Residue Substitutions in a Two-Helix Minibinder Against CutA

The target is the divalent-cation tolerance protein CutA, a small protein named for its link to metal-ion tolerance in bacteria. The sequence used here may be one domain of it.

Target sequence: MSRYLIEVPHEEDTVACARVVRIFLTSGSHFLSNADWGCEDGEHYAWIIMEADSREEARTILPPAFRQQARIINLNKFTVEEIDDILRYHRQPVAAT

The site on the target is mostly helical. It offers nonpolar or small residues (Val15, Cys17, Ala18, Val21, Leu25), polar ones (Thr14, Thr26, Ser33, Asn34) and two arginines, Arg19 and Arg22. A loop adds Cys39 and the acidic Glu40. A binder therefore meets greasy patches interspersed with charges of both signs.

The starting design is a minibinder of 63 residues, and two of its helices face this site.

Starting design: SQAELARMERELEREVWALIREIRALIMSGDDSYGVGARIRELFTRLDRTLDELEAVIKIKNQ

Co-folded model of the target and the binder:
């Protein structure tokens, strides 16, 4: 299982945005109903974060009409301990001045 | 008039987003009772009608 961000662009006008929101809400999908939207802030995307076994599995939760336009990003979290380990292993210069 | 059409557009747009917010809130509530289901279906019908009206007003305004 990996964590993915699914980013779905849609057309800029209010009617187009609202119709896509309507499609997602009627889907019966928990993931689509929980999508986040940027429309009212001028960012014409839907975003979904989910766990899936592959990038293509993540893509398939979208209605077919939206799959080709979606961008799927594999997400990672880092703990302070993981960052400390990376820095110790690779020993990086500290910025001067 | 163009001013009247602009006011209608703003009012319909406000209603679209209010309906969407109410529908989402009901879906996210987890209440799957018959009454809530019936309310959600009613709201989707109103949303579709409101979207059709908004699209028509925009089309006329932009003639």
């Amino acid at each position: 299982m990996s964590r993915y961000l699914i980013e779905v662009p849609h057309e800029e006008d209010t009617v187009a945005c609202a119709r896509v929101v309507r499609i997602f809400l009627t889907s019966g999908s928990h993931f689509l109903s929980n999508a986040d939207w940027g429309c009212e802030d001028g960012e014409h995307y839907a975003w979904i974060i989910m766990e899936a076994d592959s990038r293509e599995e993540a893509r398939t939760i979208l209605p077919p009409a939206f799959r080709q336009q979606a961008r799927i990003i594999n997400l990672n979290k880092f703990t302070v301990e993981e960052i400390d380990d990376i820095l110790r292993y690779h020993r990086q210069p500290v910025a001067a001045t | 008039s163009q001013a009247e059409l602009a006011r209608m557009e703003r009012e319909l747009e406000r209603e679209v987003w209010a309906l969407i917010r109410e529908i989402r809130a009901l879906i996210m509530s987890g209440d799957d009772s018959y009454g809530v289901g019936a309310r959600i279906r009613e709201l989707f019908t109103r949303l579709d009608r409101t979207l059709d009206e908004l699209e028509a007003v925009i089309k006329i305004k932009n003639q």

Its first helix carries Glu13, Trp17, Ile20, Arg21, Arg24, Ile27 and Met28 to the target; its second carries Phe44, Leu47, Asp48, Leu51, Asp52, Leu54 and Glu55. Structures and outcomes alike are computed by a prediction model, not measured, and real binding may differ. Each round tests one or two substitutions on the incumbent, the best design so far.

The first round makes the substitution Arg24Met. In the first helix, the binder's Arg24 lies against the target's Leu25. Once Arg24Met is in the sequence, affinity is predicted to be about unchanged, and the incumbent stays. Met24 still covers Leu25, although the binder's Trp17 loses its contact with the target's Ala18. A long nonpolar side chain can plausibly replace the arginine against a leucine.

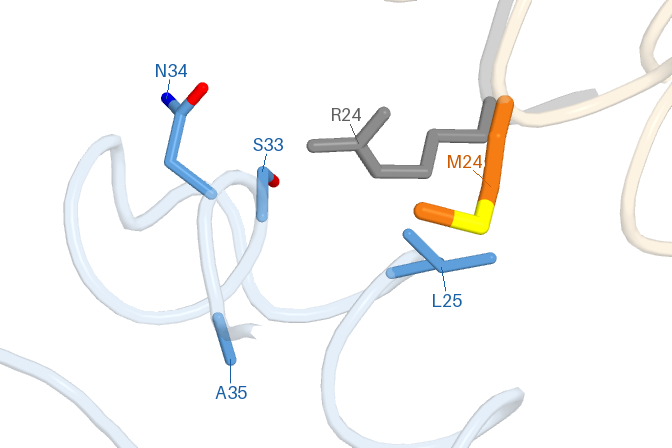
Arg24Met, with the old side chain in gray, the new one in orange and the target's Leu25, Ser33, Asn34 and Ala35 in blue. These views use one predicted model apiece and draw its polar contacts as dashes; the text goes by what most predictions agree on, which may be fewer bonds.

Round 2 combines Glu13Gln + Ile20Val, both in the first helix. Glu13 hydrogen-bonds to the target's Thr14 and packs against it, while Ile20 packs against the target's Ala18 and Val21. Given Glu13Gln + Ile20Val, the variant is expected to roughly equal the incumbent, which is kept. Gln13 retains both contacts with Thr14, and Val20 retains Val21 but not Ala18. Both replacements are conservative, which probably explains the small effect.

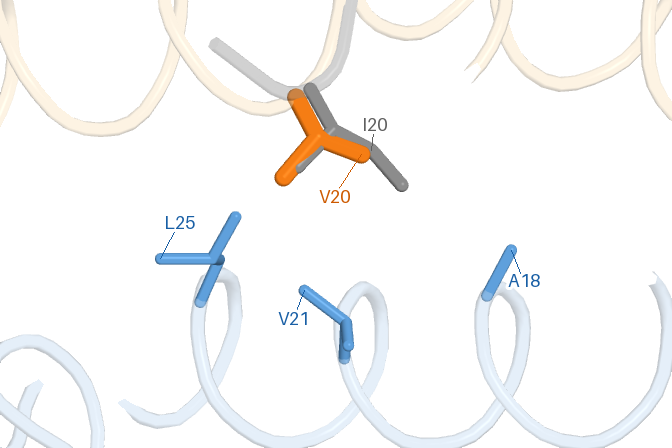
Ile20Val beside the target's Ala18, Val21 and Leu25.

Round 3 tests Ala25Ser in the first helix, where Ala25 has no steady contact with the target. Per the model, Ala25Ser probably leaves affinity for the target much as it was, so the incumbent stands. Ser25 makes no steady contact either, and a small residue replacing another away from the interface has little to change.

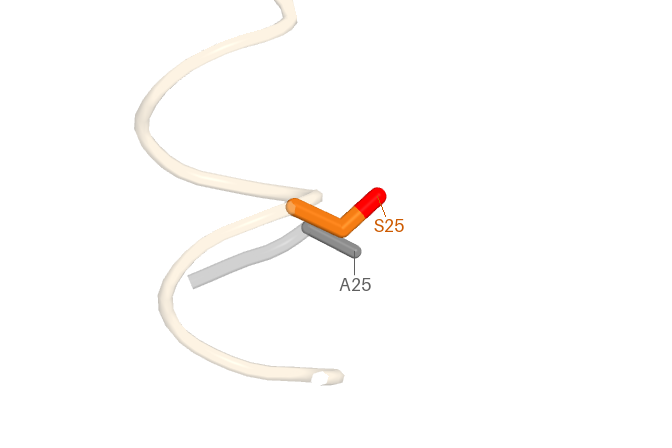
Ala25Ser, with no target residue close enough to be drawn.

Round 4 pairs Leu51Val + Ile58Val in the second helix. Leu51 packs against the target's Ala18 and Arg19; Ile58 only grazes the target's Val15. The Leu51Val + Ile58Val variant's affinity probably rises above that of the incumbent, and this variant takes its place. Val51 keeps Arg19 alone, and Val58 has no steady contact. Elsewhere, the binder's Arg24 leaves Leu25, hydrogen-bonds to the backbone of the target's Asn34 and Ala35, and forms a salt bridge with the target's Asp36. Trp17 loses Ala18, and Leu47 loses Arg22. With contacts both gained and lost, the interface does not clearly explain the improvement, nor can it be assigned to either valine.

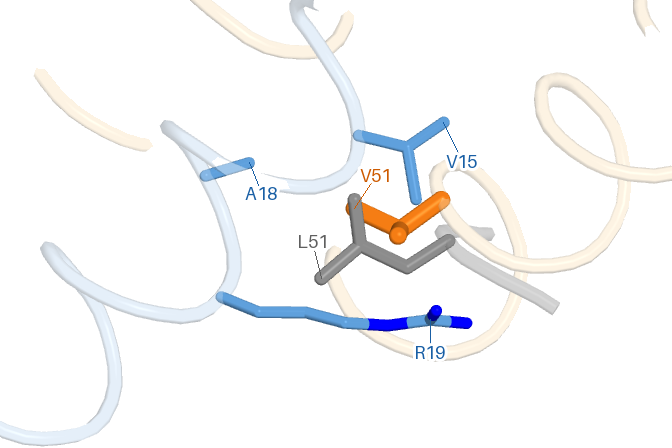
Leu51Val beside the target's Val15, Ala18 and Arg19.

Round 5 places Ile60Leu on this new incumbent. Ile60, late in the second helix, has no steady contact with the target. Provided Ile60Leu is present, the binder's predicted hold on the target stays about the same, and the incumbent is retained. Leu60 is likewise out of contact, and the two side chains are alike in size and polarity.

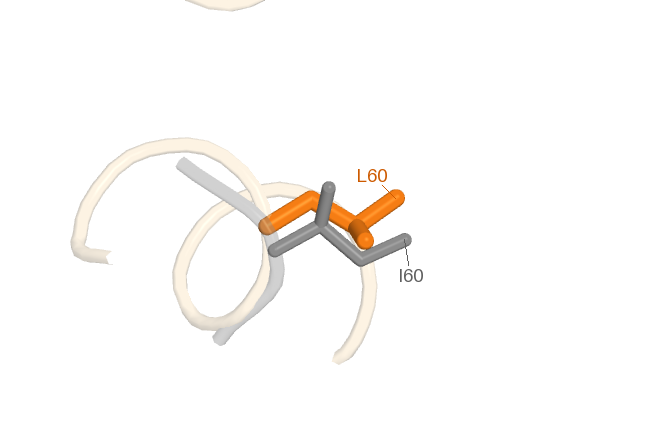
Ile60Leu, with no target residue close enough to be drawn.

Round 6 tests Asp48Ala. In the second helix, Asp48 packs against the target's Arg22 and forms a salt bridge with it. Asp48Ala is predicted to be strongly unfavorable for binding, and the incumbent remains. Ala48 makes only marginal contact with Arg22. The likely reason is the loss of a negative charge opposite a positive one, which alanine cannot supply.

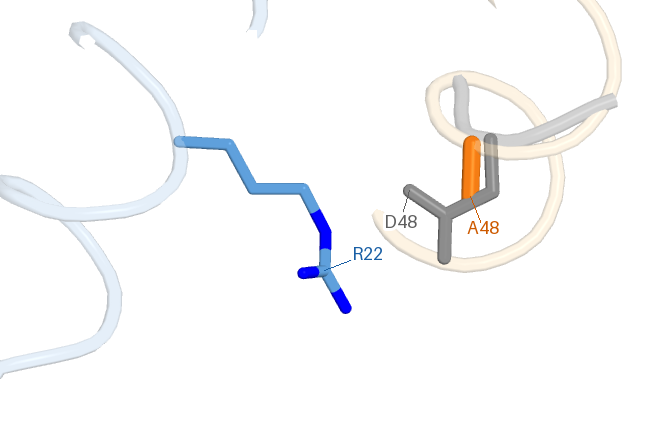
Asp48Ala beside the target's Arg22.

Round 7 joins Arg24Val + Val51Ser. In the incumbent, Arg24 holds the backbone of the target's Asn34 and Ala35 and pairs with Asp36, while Val51 packs against Arg19. Once Arg24Val + Val51Ser is in the sequence, affinity is predicted to be much lower, so neither change is carried forward. Val24 packs against the target's Leu25, Ser51 makes only slight contact with Val15 and Ala18, and the binder's Met28 loses the target's Ser33. The small, polar serine may offer too little nonpolar surface, but this pair cannot separate its effect from that of Val24.

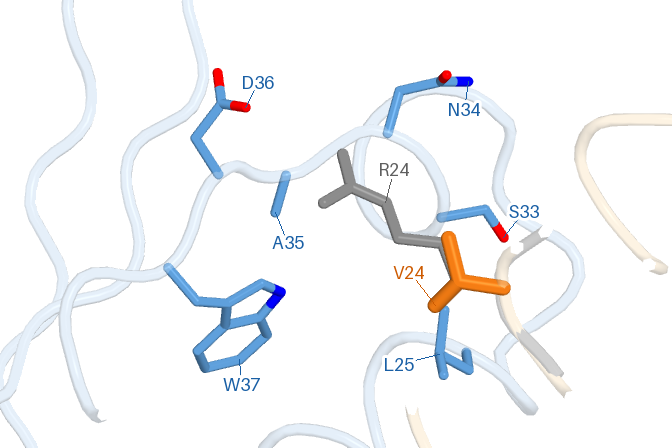
Arg24Val beside the target's Leu25, Ser33, Asn34, Ala35, Asp36 and Trp37.

Round 8 combines Val51Leu + Glu53Gln, returning position 51 to its original leucine. Val51 packs against the target's Arg19, and Glu53 has no steady contact. Given Val51Leu + Glu53Gln, the variant is expected to fall short of the incumbent, which stays. Leu51 regains Ala18 beside Arg19, and Gln53 remains out of contact. Trp17, Arg24 and Leu47 regain their packing against Ala18, Leu25 and Arg22 respectively, while Arg24 loses its polar contacts with Asn34, Ala35 and Asp36. The smaller valine may suit position 51 better, though Glu53Gln could contribute to the decline.

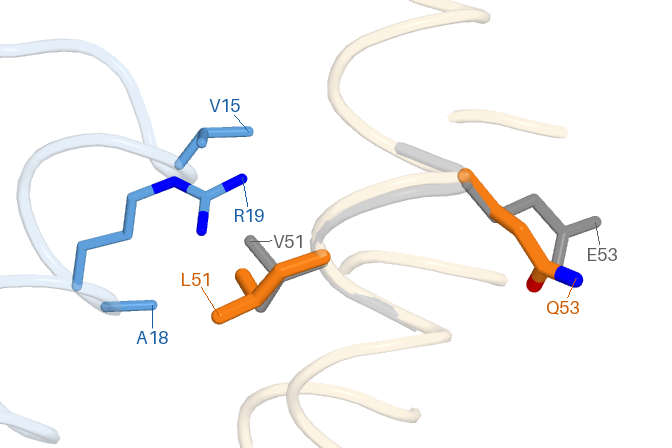
Val51Leu and Glu53Gln, with the target's Val15, Ala18 and Arg19.

Round 9 pairs Leu54Met + Glu55Met in the second helix. Leu54 packs against the target's Thr14 and Val15; Glu55 packs against Val15 and forms a salt bridge with Arg19. Per the model, Leu54Met + Glu55Met probably lowers affinity for the target greatly, and the incumbent is unchanged. The prediction gives no reliable placement for either methionine at the interface. Losing the negative charge opposite Arg19 is a plausible part of the cause, but the two changes are not separated.

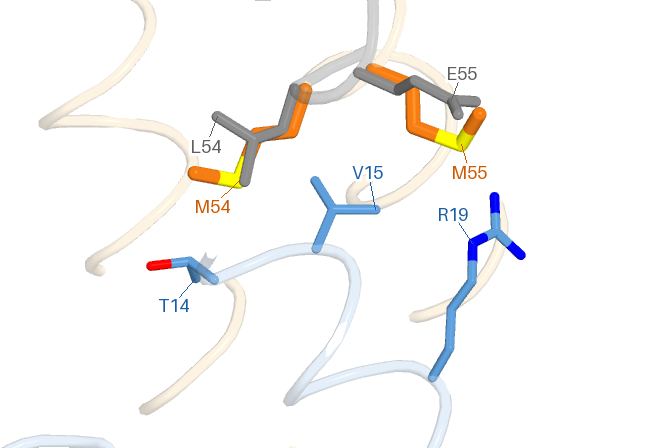
Leu54Met and Glu55Met, with the target's Thr14, Val15 and Arg19.

Round 10 makes Glu55Trp alone, again replacing the residue that packs against the target's Val15 and pairs with its Arg19. The Glu55Trp variant's affinity probably sinks far below that of the incumbent, which is kept. Trp55 still packs against Val15, but the salt bridge is gone. The binder's Val51 and Asp52 also lose Arg19, and Phe44 loses Leu25. A bulky, uncharged side chain probably cannot replace the acid here.

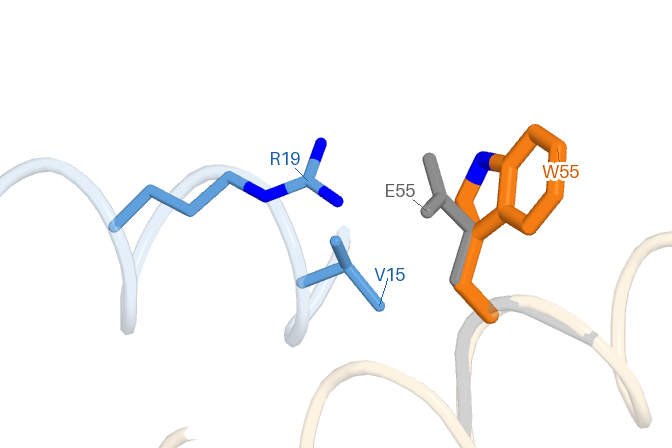
Glu55Trp beside the target's Val15 and Arg19.

Round 11 joins Glu13Ile + Phe44Val. Glu13 hydrogen-bonds to and packs against the target's Thr14; Phe44, in the second helix, packs against Arg22, Leu25 and Thr26. Provided Glu13Ile + Phe44Val is present, the binder's hold on the target is expected to stay about level, and the incumbent stands. Ile13 still packs against Thr14 without the hydrogen bond, whereas Val44 only brushes Arg22 and Thr26. Arg24 exchanges its polar contacts for Leu25, and Leu47 regains Arg22. This regained packing may offset what the smaller Val44 gives up.

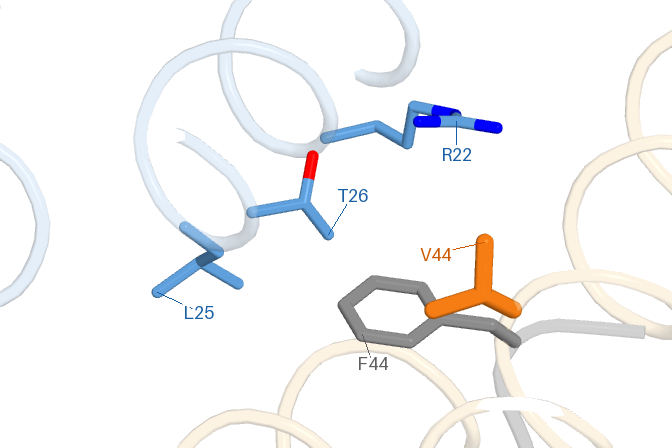
Phe44Val beside the target's Arg22, Leu25 and Thr26.

Round 12 tests Arg24Val + Ile40Lys. Arg24 has its polar contacts with the target's Asn34, Ala35 and Asp36; the binder's Ile40, in the second helix, has no steady contact. Arg24Val + Ile40Lys is predicted to be favorable for binding, and the variant becomes the incumbent. Val24 packs against the target's Leu25, while Lys40 remains out of contact. A nonpolar side chain plausibly suits Leu25, but the share due to each substitution is unknown.

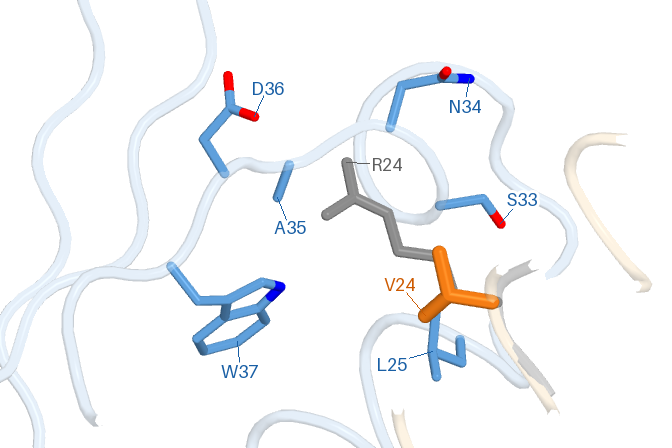
Arg24Val beside the target's Leu25, Ser33, Asn34, Ala35, Asp36 and Trp37.

Round 13 combines Met28Thr + Leu54Tyr on the updated incumbent. Met28, in the first helix, packs against the target's Asn34, and Leu54 packs against Thr14 and Val15. Once Met28Thr + Leu54Tyr is in the sequence, affinity is predicted to be far lower, so the incumbent holds its place. Neither new side chain receives a trustworthy position. Both changes add polarity where nonpolar side chains had packed, a possible reason that cannot be divided between them.

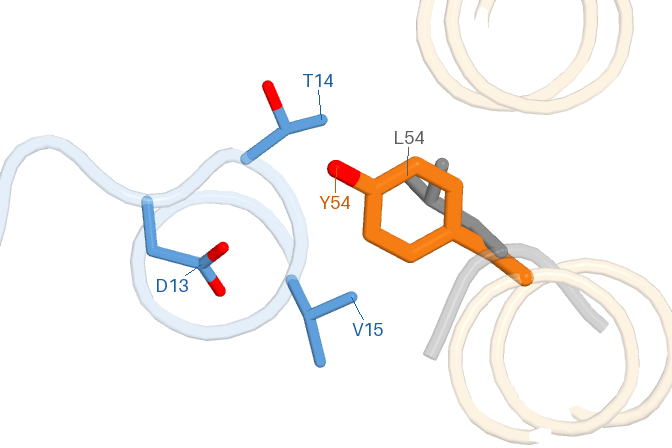
Leu54Tyr beside the target's Asp13, Thr14 and Val15.

Round 14 makes Arg49Ala in the second helix, where Arg49 has no steady contact with the target. Given Arg49Ala, the variant is expected to match the incumbent closely, and the incumbent is retained. Ala49 is also out of contact, so even the loss of a charge appears to matter little here.

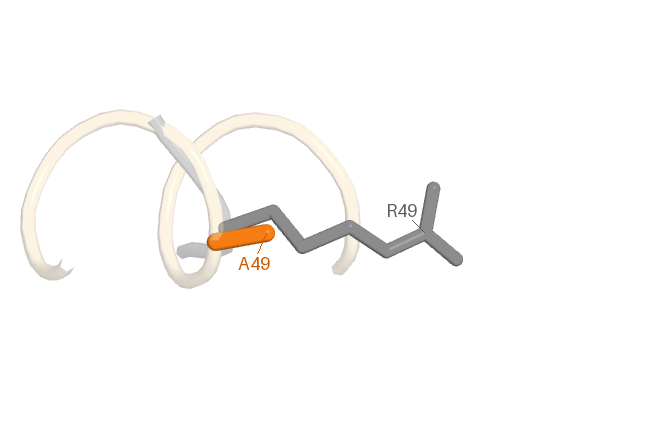
Arg49Ala, with no target residue close enough to be drawn.

Round 15 pairs Arg21Met + Phe44Glu. Arg21, in the first helix, forms a salt bridge with the target's Glu40; Phe44 packs against Arg22, Leu25 and Thr26. Per the model, Arg21Met + Phe44Glu probably lowers affinity for the target severely, and the incumbent stays. The new side chains cannot be placed with confidence. The pair removes a positive charge opposite Glu40 and puts a charged group where an aromatic ring had packed; either could be responsible.

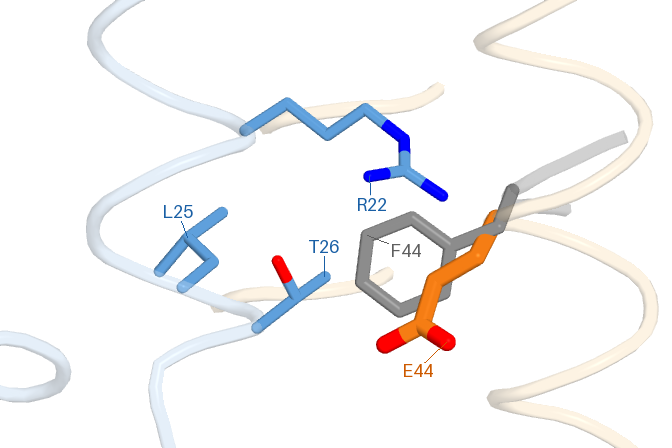
Phe44Glu beside the target's Arg22, Leu25 and Thr26.

Round 16 tests Trp17Phe in the first helix. Trp17 packs against the target's Thr14, Cys17, Cys39 and Glu40. The Trp17Phe variant's affinity probably rises above that of the incumbent, which it replaces. Phe17 keeps Thr14, Cys39 and Glu40 but loses Cys17. The contacts alone do not explain the gain; a smaller aromatic ring may simply fit better.

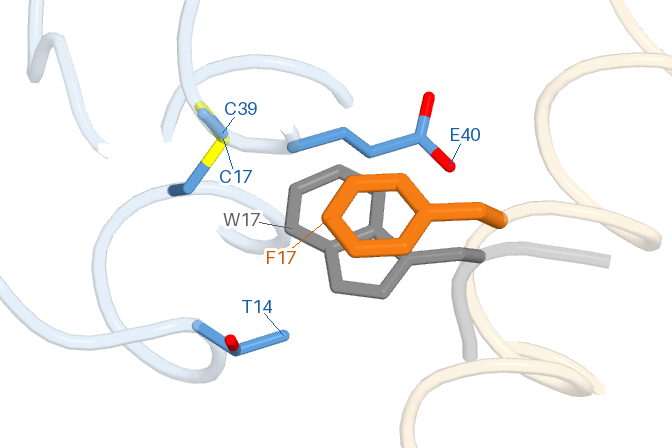
Trp17Phe beside the target's Thr14, Cys17, Cys39 and Glu40.

The best design overall is thus the Round 16 variant, which carries Trp17Phe, Arg24Val, Ile40Lys, Leu51Val and Ile58Val. Its predicted affinity is far above that of the starting design.

Final design: SQAELARMERELEREVFALIREIVALIMSGDDSYGVGARKRELFTRLDRTVDELEAVVKIKNQ

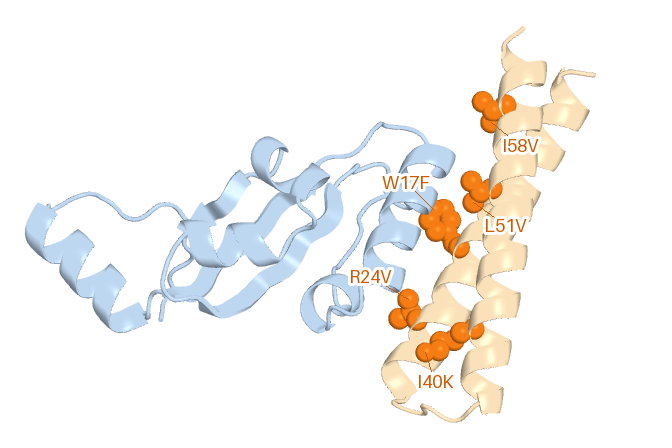
The whole final complex, with the target in pale blue, the binder in pale orange and the side chains that differ from the start as orange spheres.

Taken together, the predictions favor a binder that matches charges at a few positions and fills the space between them with nonpolar side chains of suitable size. The clearest requirements are acids at binder positions 48 and 55, facing the target's Arg22 and Arg19: single substitutions at each are costly. Asp52 also pairs with Arg19 but is never varied. Arg21 opposite Glu40 looks worth keeping, though it is tested only alongside a change at position 44.

Position 17 favors phenylalanine over tryptophan. Position 24 tolerates methionine, and valine there appears in both a successful pair and a poor one; its polar contacts with Asn34, Ala35 and Asp36 seem dispensable. Position 51 appears to prefer valine to leucine, while serine is doubtful. Leucine at 54 and methionine at 28 are the safer choices, with the evidence against their replacements coming only from pairs. Position 44 seems to need a nonpolar side chain, with phenylalanine making fuller contact than valine. Position 13 is more forgiving, and Ile20 and Ile27 supply further nonpolar packing. What the predictions advise against is removing the acids that face the arginines, placing polar or charged groups in the greasy patches, and assuming that more contacts always mean tighter binding.